Designing a minibinder against a VapC family toxin

The target was a VapC family toxin of a type II toxin-antitoxin system from Candidatus Planktophila dulcis, possibly just one domain of it. The site combined helical surfaces, adjoining loops and part of a strand.

Target sequence: MATIVLDTSVLIALLKSGDTHHQSAVKATSVRNEYLISAVTLGEALISAFRINEQSGRRRHQLIAKVVSQIVPIDEEIAIHAAQIRAEKNLSLADALISATSYKKKAQLWSCDRDLVKSHRSAVLI

Starting binder, 63 residues: QSLSEAKENKAKLERLEGNIAEAIHKLQDPNISKKERKKLKKELEKLVKEAMKVSEKIKKEAQ

The two are predicted to dock like this:
Amino acid sequence: MATIVLDTSVLIALLKSGDTHHQSAVKATSVRNEYLISAVTLGEALISAFRINEQSGRRRHQLIAKVVSQIVPIDEEIAIHAAQIRAEKNLSLADALISATSYKKKAQLWSCDRDLVKSHRSAVLI
Amino acid sequence: QSLSEAKENKAKLERLEGNIAEAIHKLQDPNISKKERKKLKKELEKLVKEAMKVSEKIKKEAQ
């Protein structure tokens, strides 16, 4: 049993059966582990659902709560570390925050994004 | 005219995706038996196949 942070790409793949990585994401998360997301991933994952309507956003939030055990807030330590990561690597701020969260939790990072996986020390491509 | 069929497919997909999330949730329970875990994984495989099939049908309806 390990501690895993899912990035936004893996979380979306898990929740949406039309996503190219859906089958891989579901298979990966069928293993019993502790699955976490950053609060920034929660926000990113809900945008497209709320754009459909309020009910869709609330429903996706409920599904997220079933599949992850913790939503990790962005504190000062994570924010500073993300700034350092982004200063050295060509990552979005969101990806840098997710990467910093994974380091703080001593977690493996799972992502469908090749660039993020290459940039993060302990990452798995899904 | 297939407006009713499109609504049914969307509702079915939502139900399937909810059942997938519930199965993943149940698989994280340390207290389930080996037999129940195997049954859940098999059910999950069926749910994913059906959800992908319905999702593809909805995509074709949108074209």

The binder's first helix ran past target Ser17, Lys66 and Arg32, while its second faced target His22, Gln23 and Val26. Each step made replacements in the working design, the best binder so far, and was compared with it. All structures and effects were computed predictions, with no experimental confirmation.

Ile20Leu + Arg37Tyr was predicted to disfavor binding. Leu20 rested on target Val26, which isoleucine had only grazed, and Tyr37 hydrogen-bonded to the backbone of target Ser30. However, binder Gln28 lost its backbone hydrogen bond to target Arg32. Neither replacement could be blamed individually, and both were dropped.

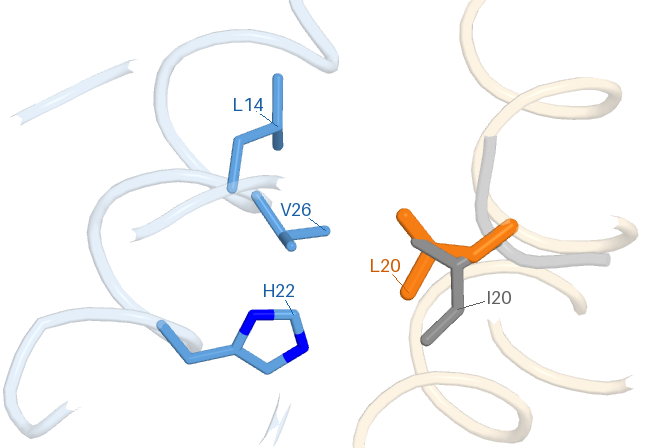
Ile20Leu near target Leu14, His22 and Val26, with the old side chain gray, the new one orange and target residues blue. These views use one predicted model apiece and draw its polar contacts as dashes; only those that persist from model to model count as bonds in the text.

With Ala21Ile + Ser55Ala, predicted affinity was higher. In the first helix, Ala21 had reached only target Lys66, whereas Ile21 also met Leu14, Leu15, Leu63 and Val67. In the second, position 55 exchanged a hydrogen bond to target Gly18's backbone for contact with target Ser17. Filling a hydrophobic patch plausibly helped, although the replacements were never separated. Both entered the working design.

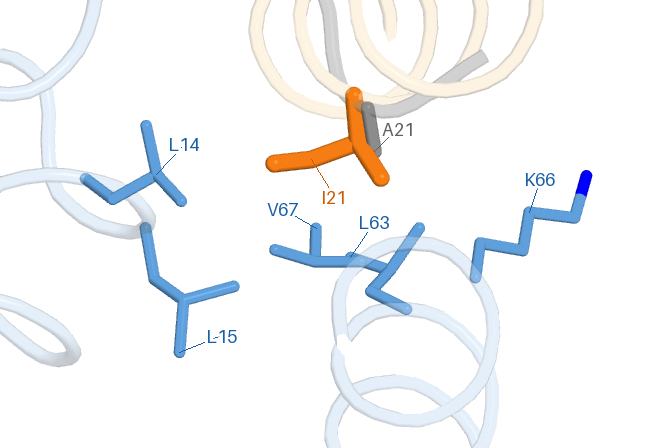
Ala21Ile among target Leu14, Leu15, Leu63, Lys66 and Val67.

The Met52Asn variant was modelled to bind far worse. Methionine in the second helix had lain against target His22, while asparagine merely brushed target Ser17, and binder Ala55 lost its contact there. The shorter, polar side chain probably covered this surface poorly. Met52 stayed.

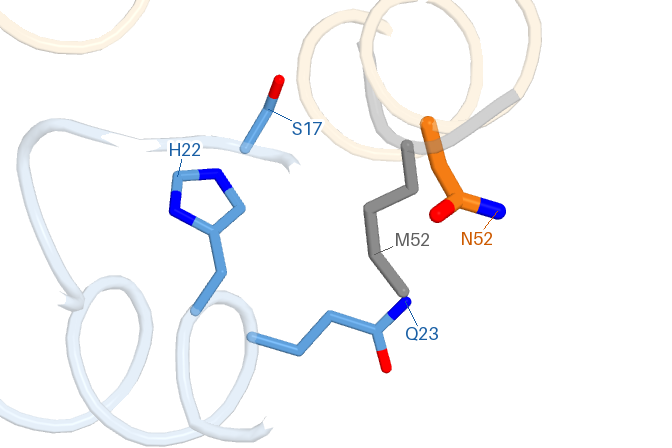
Met52Asn near target Ser17, His22 and Gln23.

Gln28His raised predicted binding. At the end of the first helix, glutamine had hydrogen-bonded to the backbones of target Thr29, Val31 and Asn33. Histidine kept only the Thr29 bond, still lay against target Arg32 and Tyr35, and bonded to Arg32 through its own backbone. Its flat ring may have fitted this corner better despite the lost bonds. His28 was carried forward.

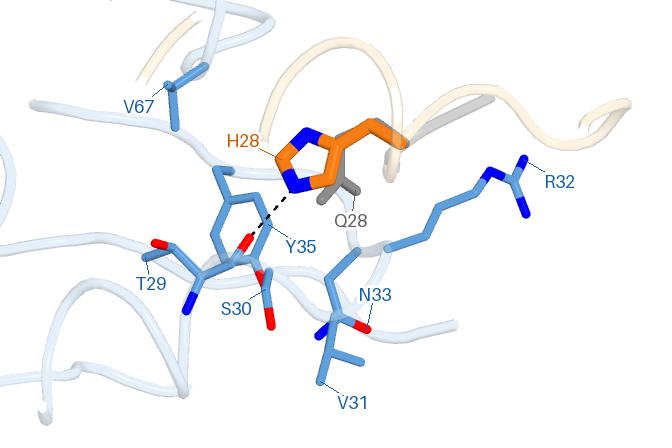
Gln28His beside target Thr29, Val31, Arg32, Asn33 and Tyr35.

The Ile24Arg variant showed greatly reduced predicted binding. Isoleucine had sat loosely near target Leu14, Val26 and Val67. Arginine reached Val26 and hydrogen-bonded to target His22, but the binder shifted and its Ile21 left target Leu14. A long, charged side chain apparently did not suit this largely nonpolar space, and Ile24 stayed.

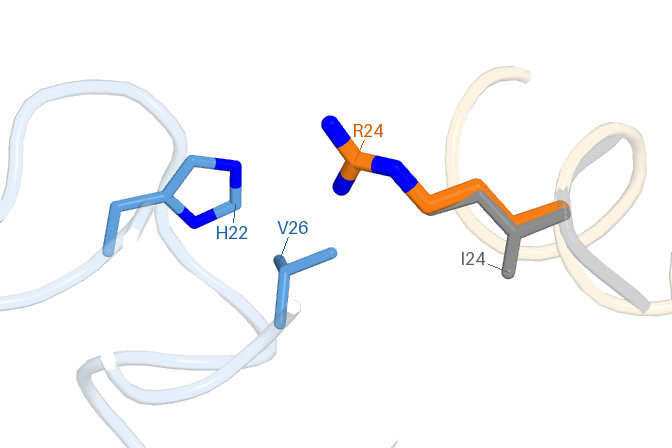
Ile24Arg near target His22 and Val26, with the old binder laid onto the new pose.

Leu13Ala left predicted affinity essentially unchanged. Both side chains, early in the first helix, only skimmed target Ser17, so leucine probably contributed little there. Binder Ile24 gained contact with target Val26 while binder Met52 lost target His22. Leu13 was retained.

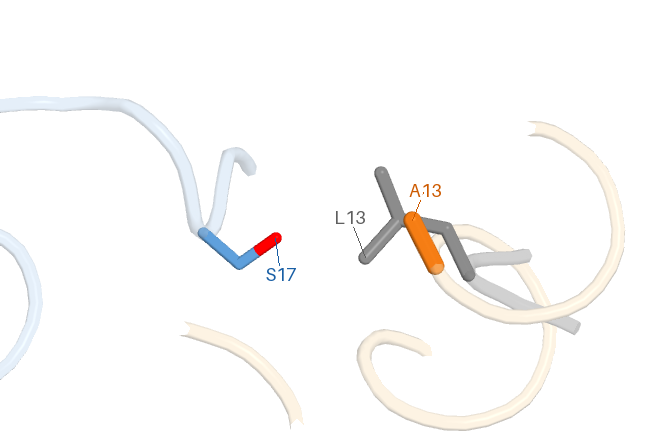
Leu13Ala near target Ser17.

Glu14Asp had a roughly neutral influence on predicted binding. Aspartate preserved the hydrogen bond from the binder's backbone to target Arg59, adding a salt bridge and closer contact with it. Such charge pairs often gain little because they compete with water. Glu14 remained.

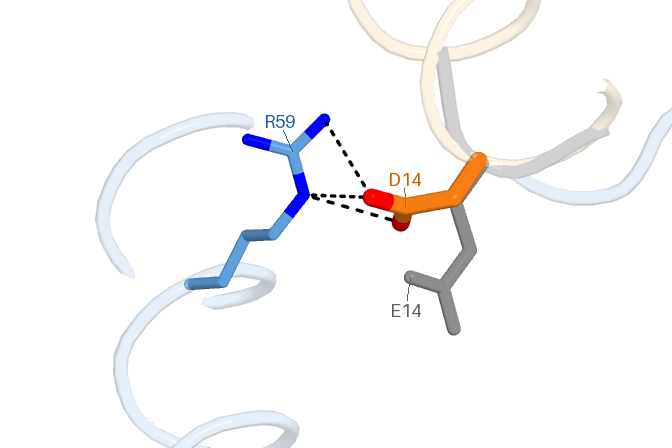
Glu14Asp beside target Arg59.

For Ala51Gly, computed affinity was similar. Both residues made only marginal contact from the second helix to target Ser17. Binder Glu17 lost some contacts with that serine but kept its hydrogen bond to the serine's backbone. Alanine's methyl group seemed dispensable, but glycine was not adopted.

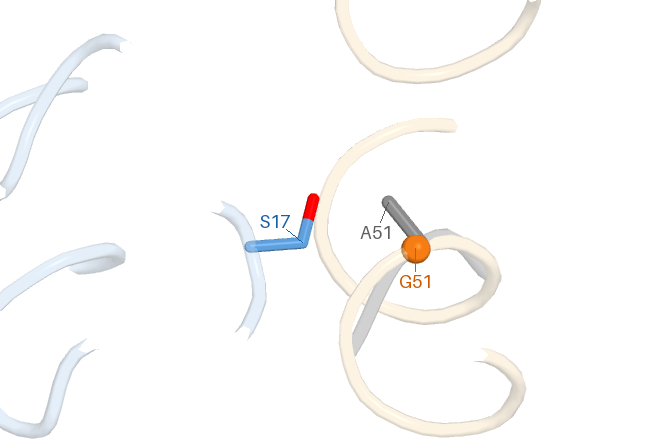
Ala51Gly near target Ser17.

The Pro30Gly variant was predicted to bind about the same. Proline, in the loop between the binder's helices, had leaned on target Arg32. Glycine hardly reached it, and binder His28 also stopped resting against it. That packing appeared to matter little, and Pro30 stayed.

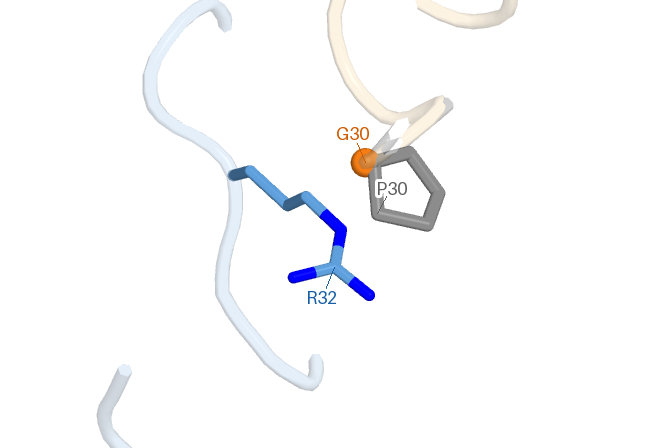
Pro30Gly near target Arg32.

Glu17Phe + Pro30Gly sharply lowered predicted binding. Glutamate had hydrogen-bonded to both the side chain and backbone of target Ser17, which a phenyl ring cannot do. The variant could not be placed reliably, so its contacts were unknown. Since Pro30Gly alone was tolerated, Phe17 was the likely cause. The pair was discarded.

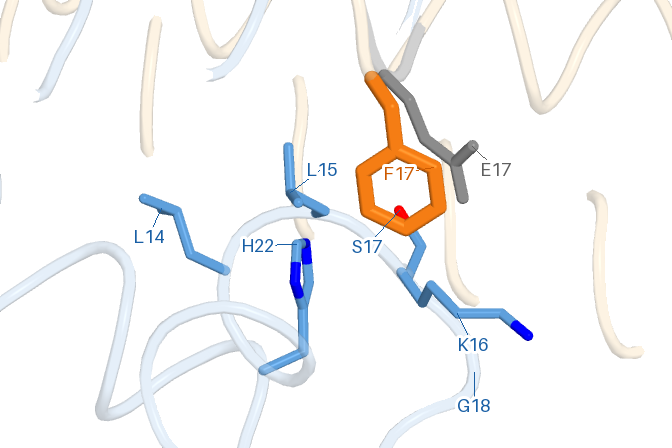
Glu17Phe near target Leu15, Lys16, Ser17 and Gly18, with the variant laid onto the earlier design's pose.

The Ile20His + Leu44Met variant showed much weaker modelled binding. Both original residues had pressed on target Val26, one from each helix. His20 only grazed target His22, Met44 found no stable partner, and the binder moved. Losing both contacts with the valine may have loosened the fit, and neither replacement was kept.

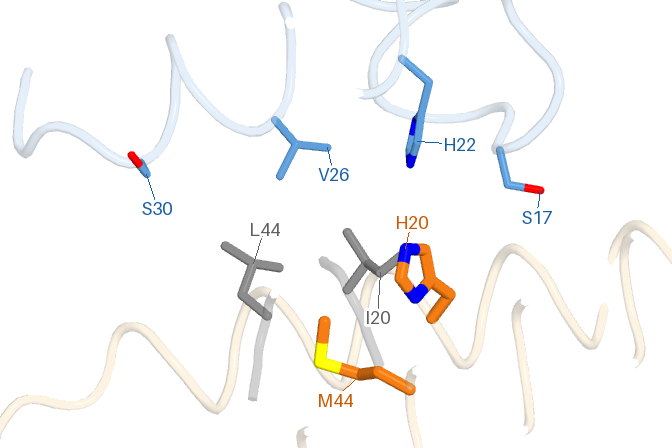
Ile20His + Leu44Met near target Ser17, His22, Val26 and Ser30.

Leu44Trp + Ala51Leu cut predicted affinity severely. Leu44 had rested on target Val26, and Ala51 had lain just off target Ser17. No trustworthy arrangement emerged for the variant. Both replacements added bulk to the second helix, so crowding was plausible, but its source was unresolved. Both were dropped.

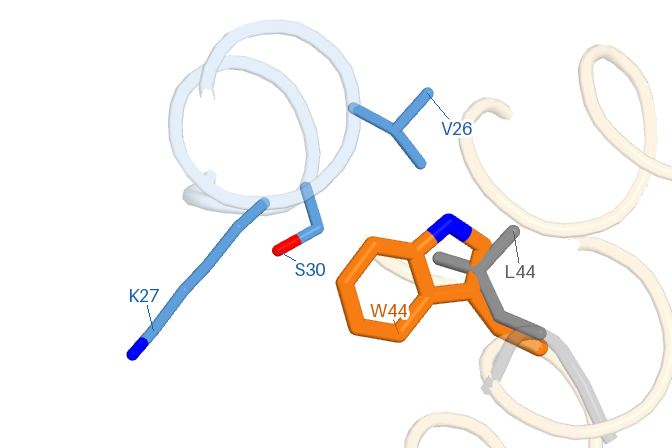
Leu44Trp near target Val26, Lys27 and Ser30.

His28Lys + Pro30Gly strongly disfavored binding in the prediction. Lys28 kept the contact with target Tyr35 and its backbone bond to target Arg32, but lost the hydrogen bond to target Thr29. Neither new residue packed against Arg32. With Pro30Gly neutral alone, lysine was the likely culprit, perhaps through its positive charge beside that arginine. The working design was unchanged.

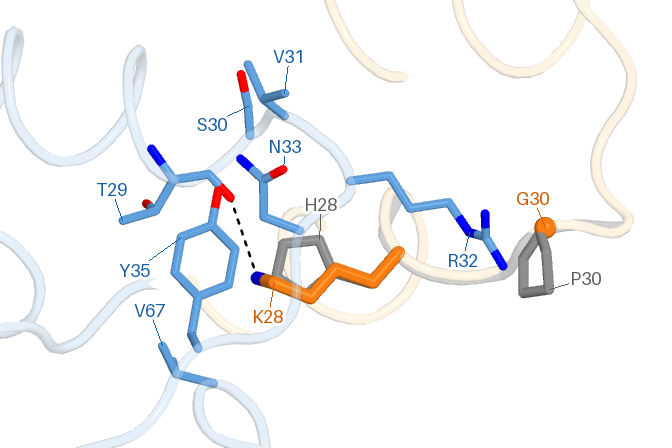
His28Lys + Pro30Gly near target Thr29, Arg32, Asn33 and Tyr35.

For Glu17His, predicted affinity was far lower. Histidine maintained the hydrogen bonds to target Ser17 and added one to the backbone of target Leu15, though it no longer packed against the serine. The contacts did not explain so large a loss. As with phenylalanine, the ring's shape or the missing negative charge may have mattered. Glu17 stayed.

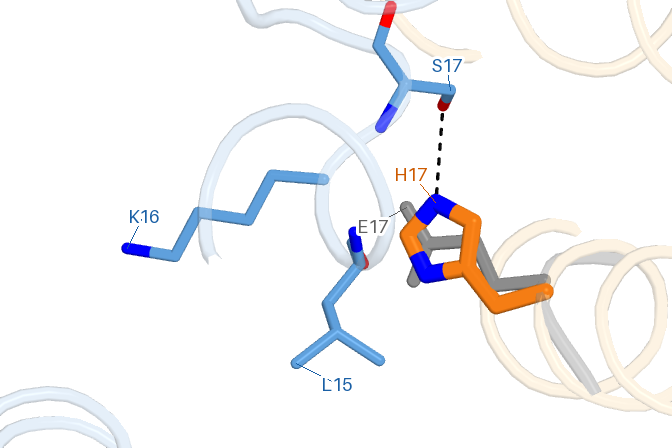
Glu17His beside target Leu15, Lys16 and Ser17.

The Leu13Phe variant was computed to bind much worse. Phenylalanine pressed on target Ser17, which leucine had only skimmed. Binder Glu17 lost all its contacts with that serine and paired with target Arg59 instead. Since alanine was tolerated, the ring probably intruded on a useful interaction. It was not kept.

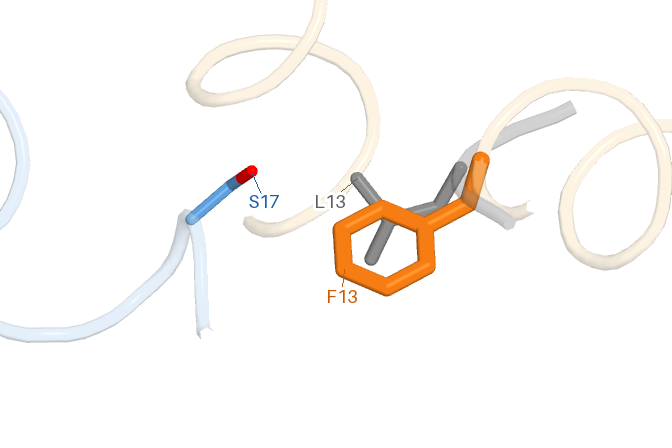
Leu13Phe beside target Ser17.

Ile20Met + His28Lys greatly lowered expected binding. Position 20 moved from target Val26 to target Ser17, while Lys28 kept only the hydrogen bond to target Thr29. The binder shifted, taking its Ile21 off target Leu14 and Lys66. This fitted the earlier suspicion of lysine, though methionine's share was unknown. Both were dropped.

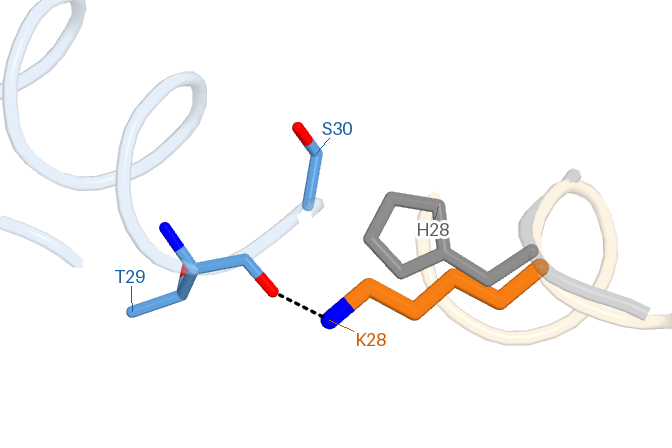
His28Lys near target Thr29 and Ser30, with the old binder laid onto the new pose.

The His25Tyr + Val48Glu variant showed far weaker predicted binding. Tyr25 still lay against target Lys66 but lacked histidine's hydrogen bond to its backbone. Glu48 exchanged valine's packing on target Gln23 and Val26 for a hydrogen bond to target His22, and the binder moved. Either the lost bond or the added charge could have been responsible, and neither replacement was kept.

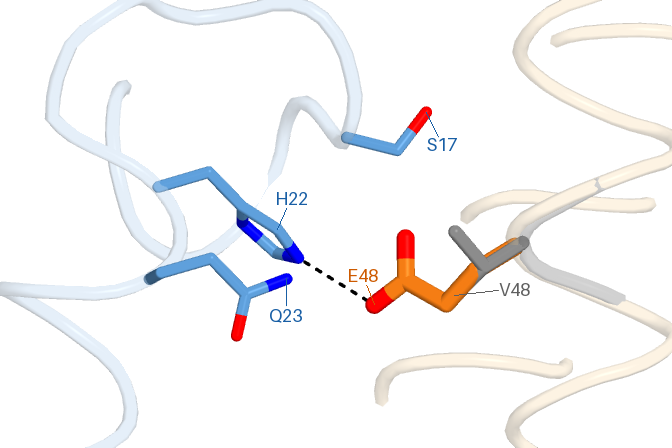
Val48Glu near target Ser17, His22 and Gln23, with the old binder laid onto the new pose.

Glu22Pro + Leu44Lys reduced modelled affinity steeply. Proline traded a salt bridge with target Lys66 for packing against it and target Leu63. Lys44 still met target Val26 and hydrogen-bonded to target Ser30. Proline may have distorted the first helix, or lysine may have suited the nonpolar contact poorly. The pair was discarded.

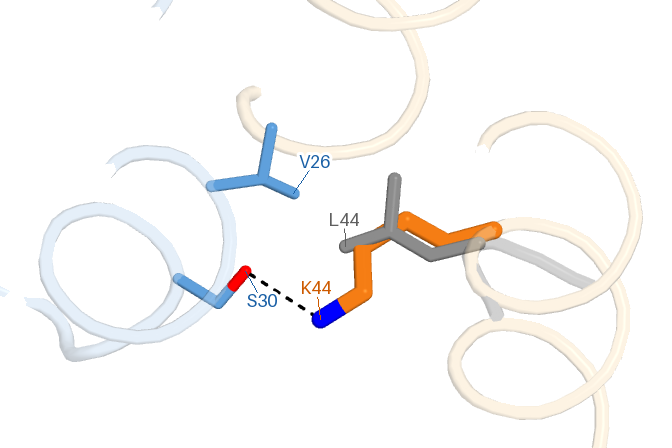
Leu44Lys beside target Val26 and Ser30.

Glu22Asn had little influence on predicted binding. A hydrogen bond to target Lys66 took the place of the salt bridge, suggesting that a neutral polar partner sufficed. Glu22 was retained.

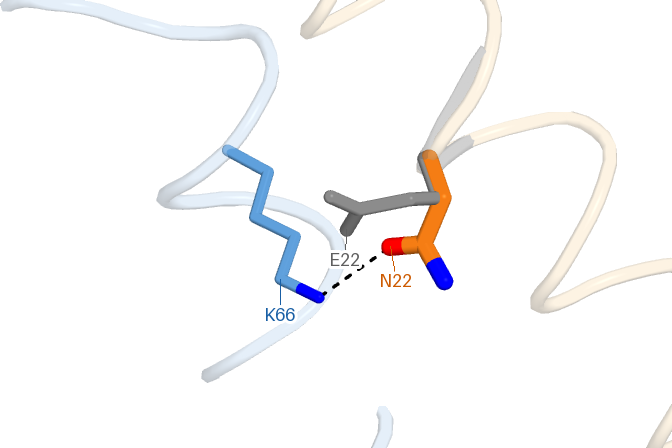
Glu22Asn beside target Lys66.

The best design overall carried Ala21Ile + Gln28His + Ser55Ala. It was predicted to bind far better than the starting binder, with a confidently modelled interface.

Final sequence: QSLSEAKENKAKLERLEGNIIEAIHKLHDPNISKKERKKLKKELEKLVKEAMKVAEKIKKEAQ

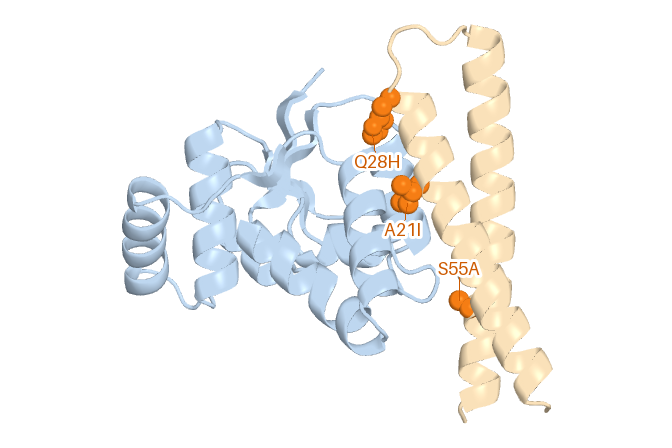
The whole final complex, with the target pale blue, the binder pale orange and side chains that differ from the start as orange spheres.

The predictions favored a branched hydrophobic side chain at binder position 21, against target Leu14, Leu15, Leu63 and Val67, gained together with alanine at 55. They also favored histidine at 28 beside target Thr29, Arg32 and Tyr35, glutamate at 17 facing target Ser17, and nonpolar residues at 24 and 52. Binder Ile20, Leu44 and Val48 around target Val26, and His25 on target Lys66, seemed worth preserving, although they were only changed in pairs. Binder positions 13, 14, 22, 30 and 51 tolerated the smaller residues tried there alone. The predictions argued against aromatic rings at 13 and 17, arginine at 24, asparagine at 52 and probably lysine at 28. Overall, they favored a close fit over additional hydrogen bonds.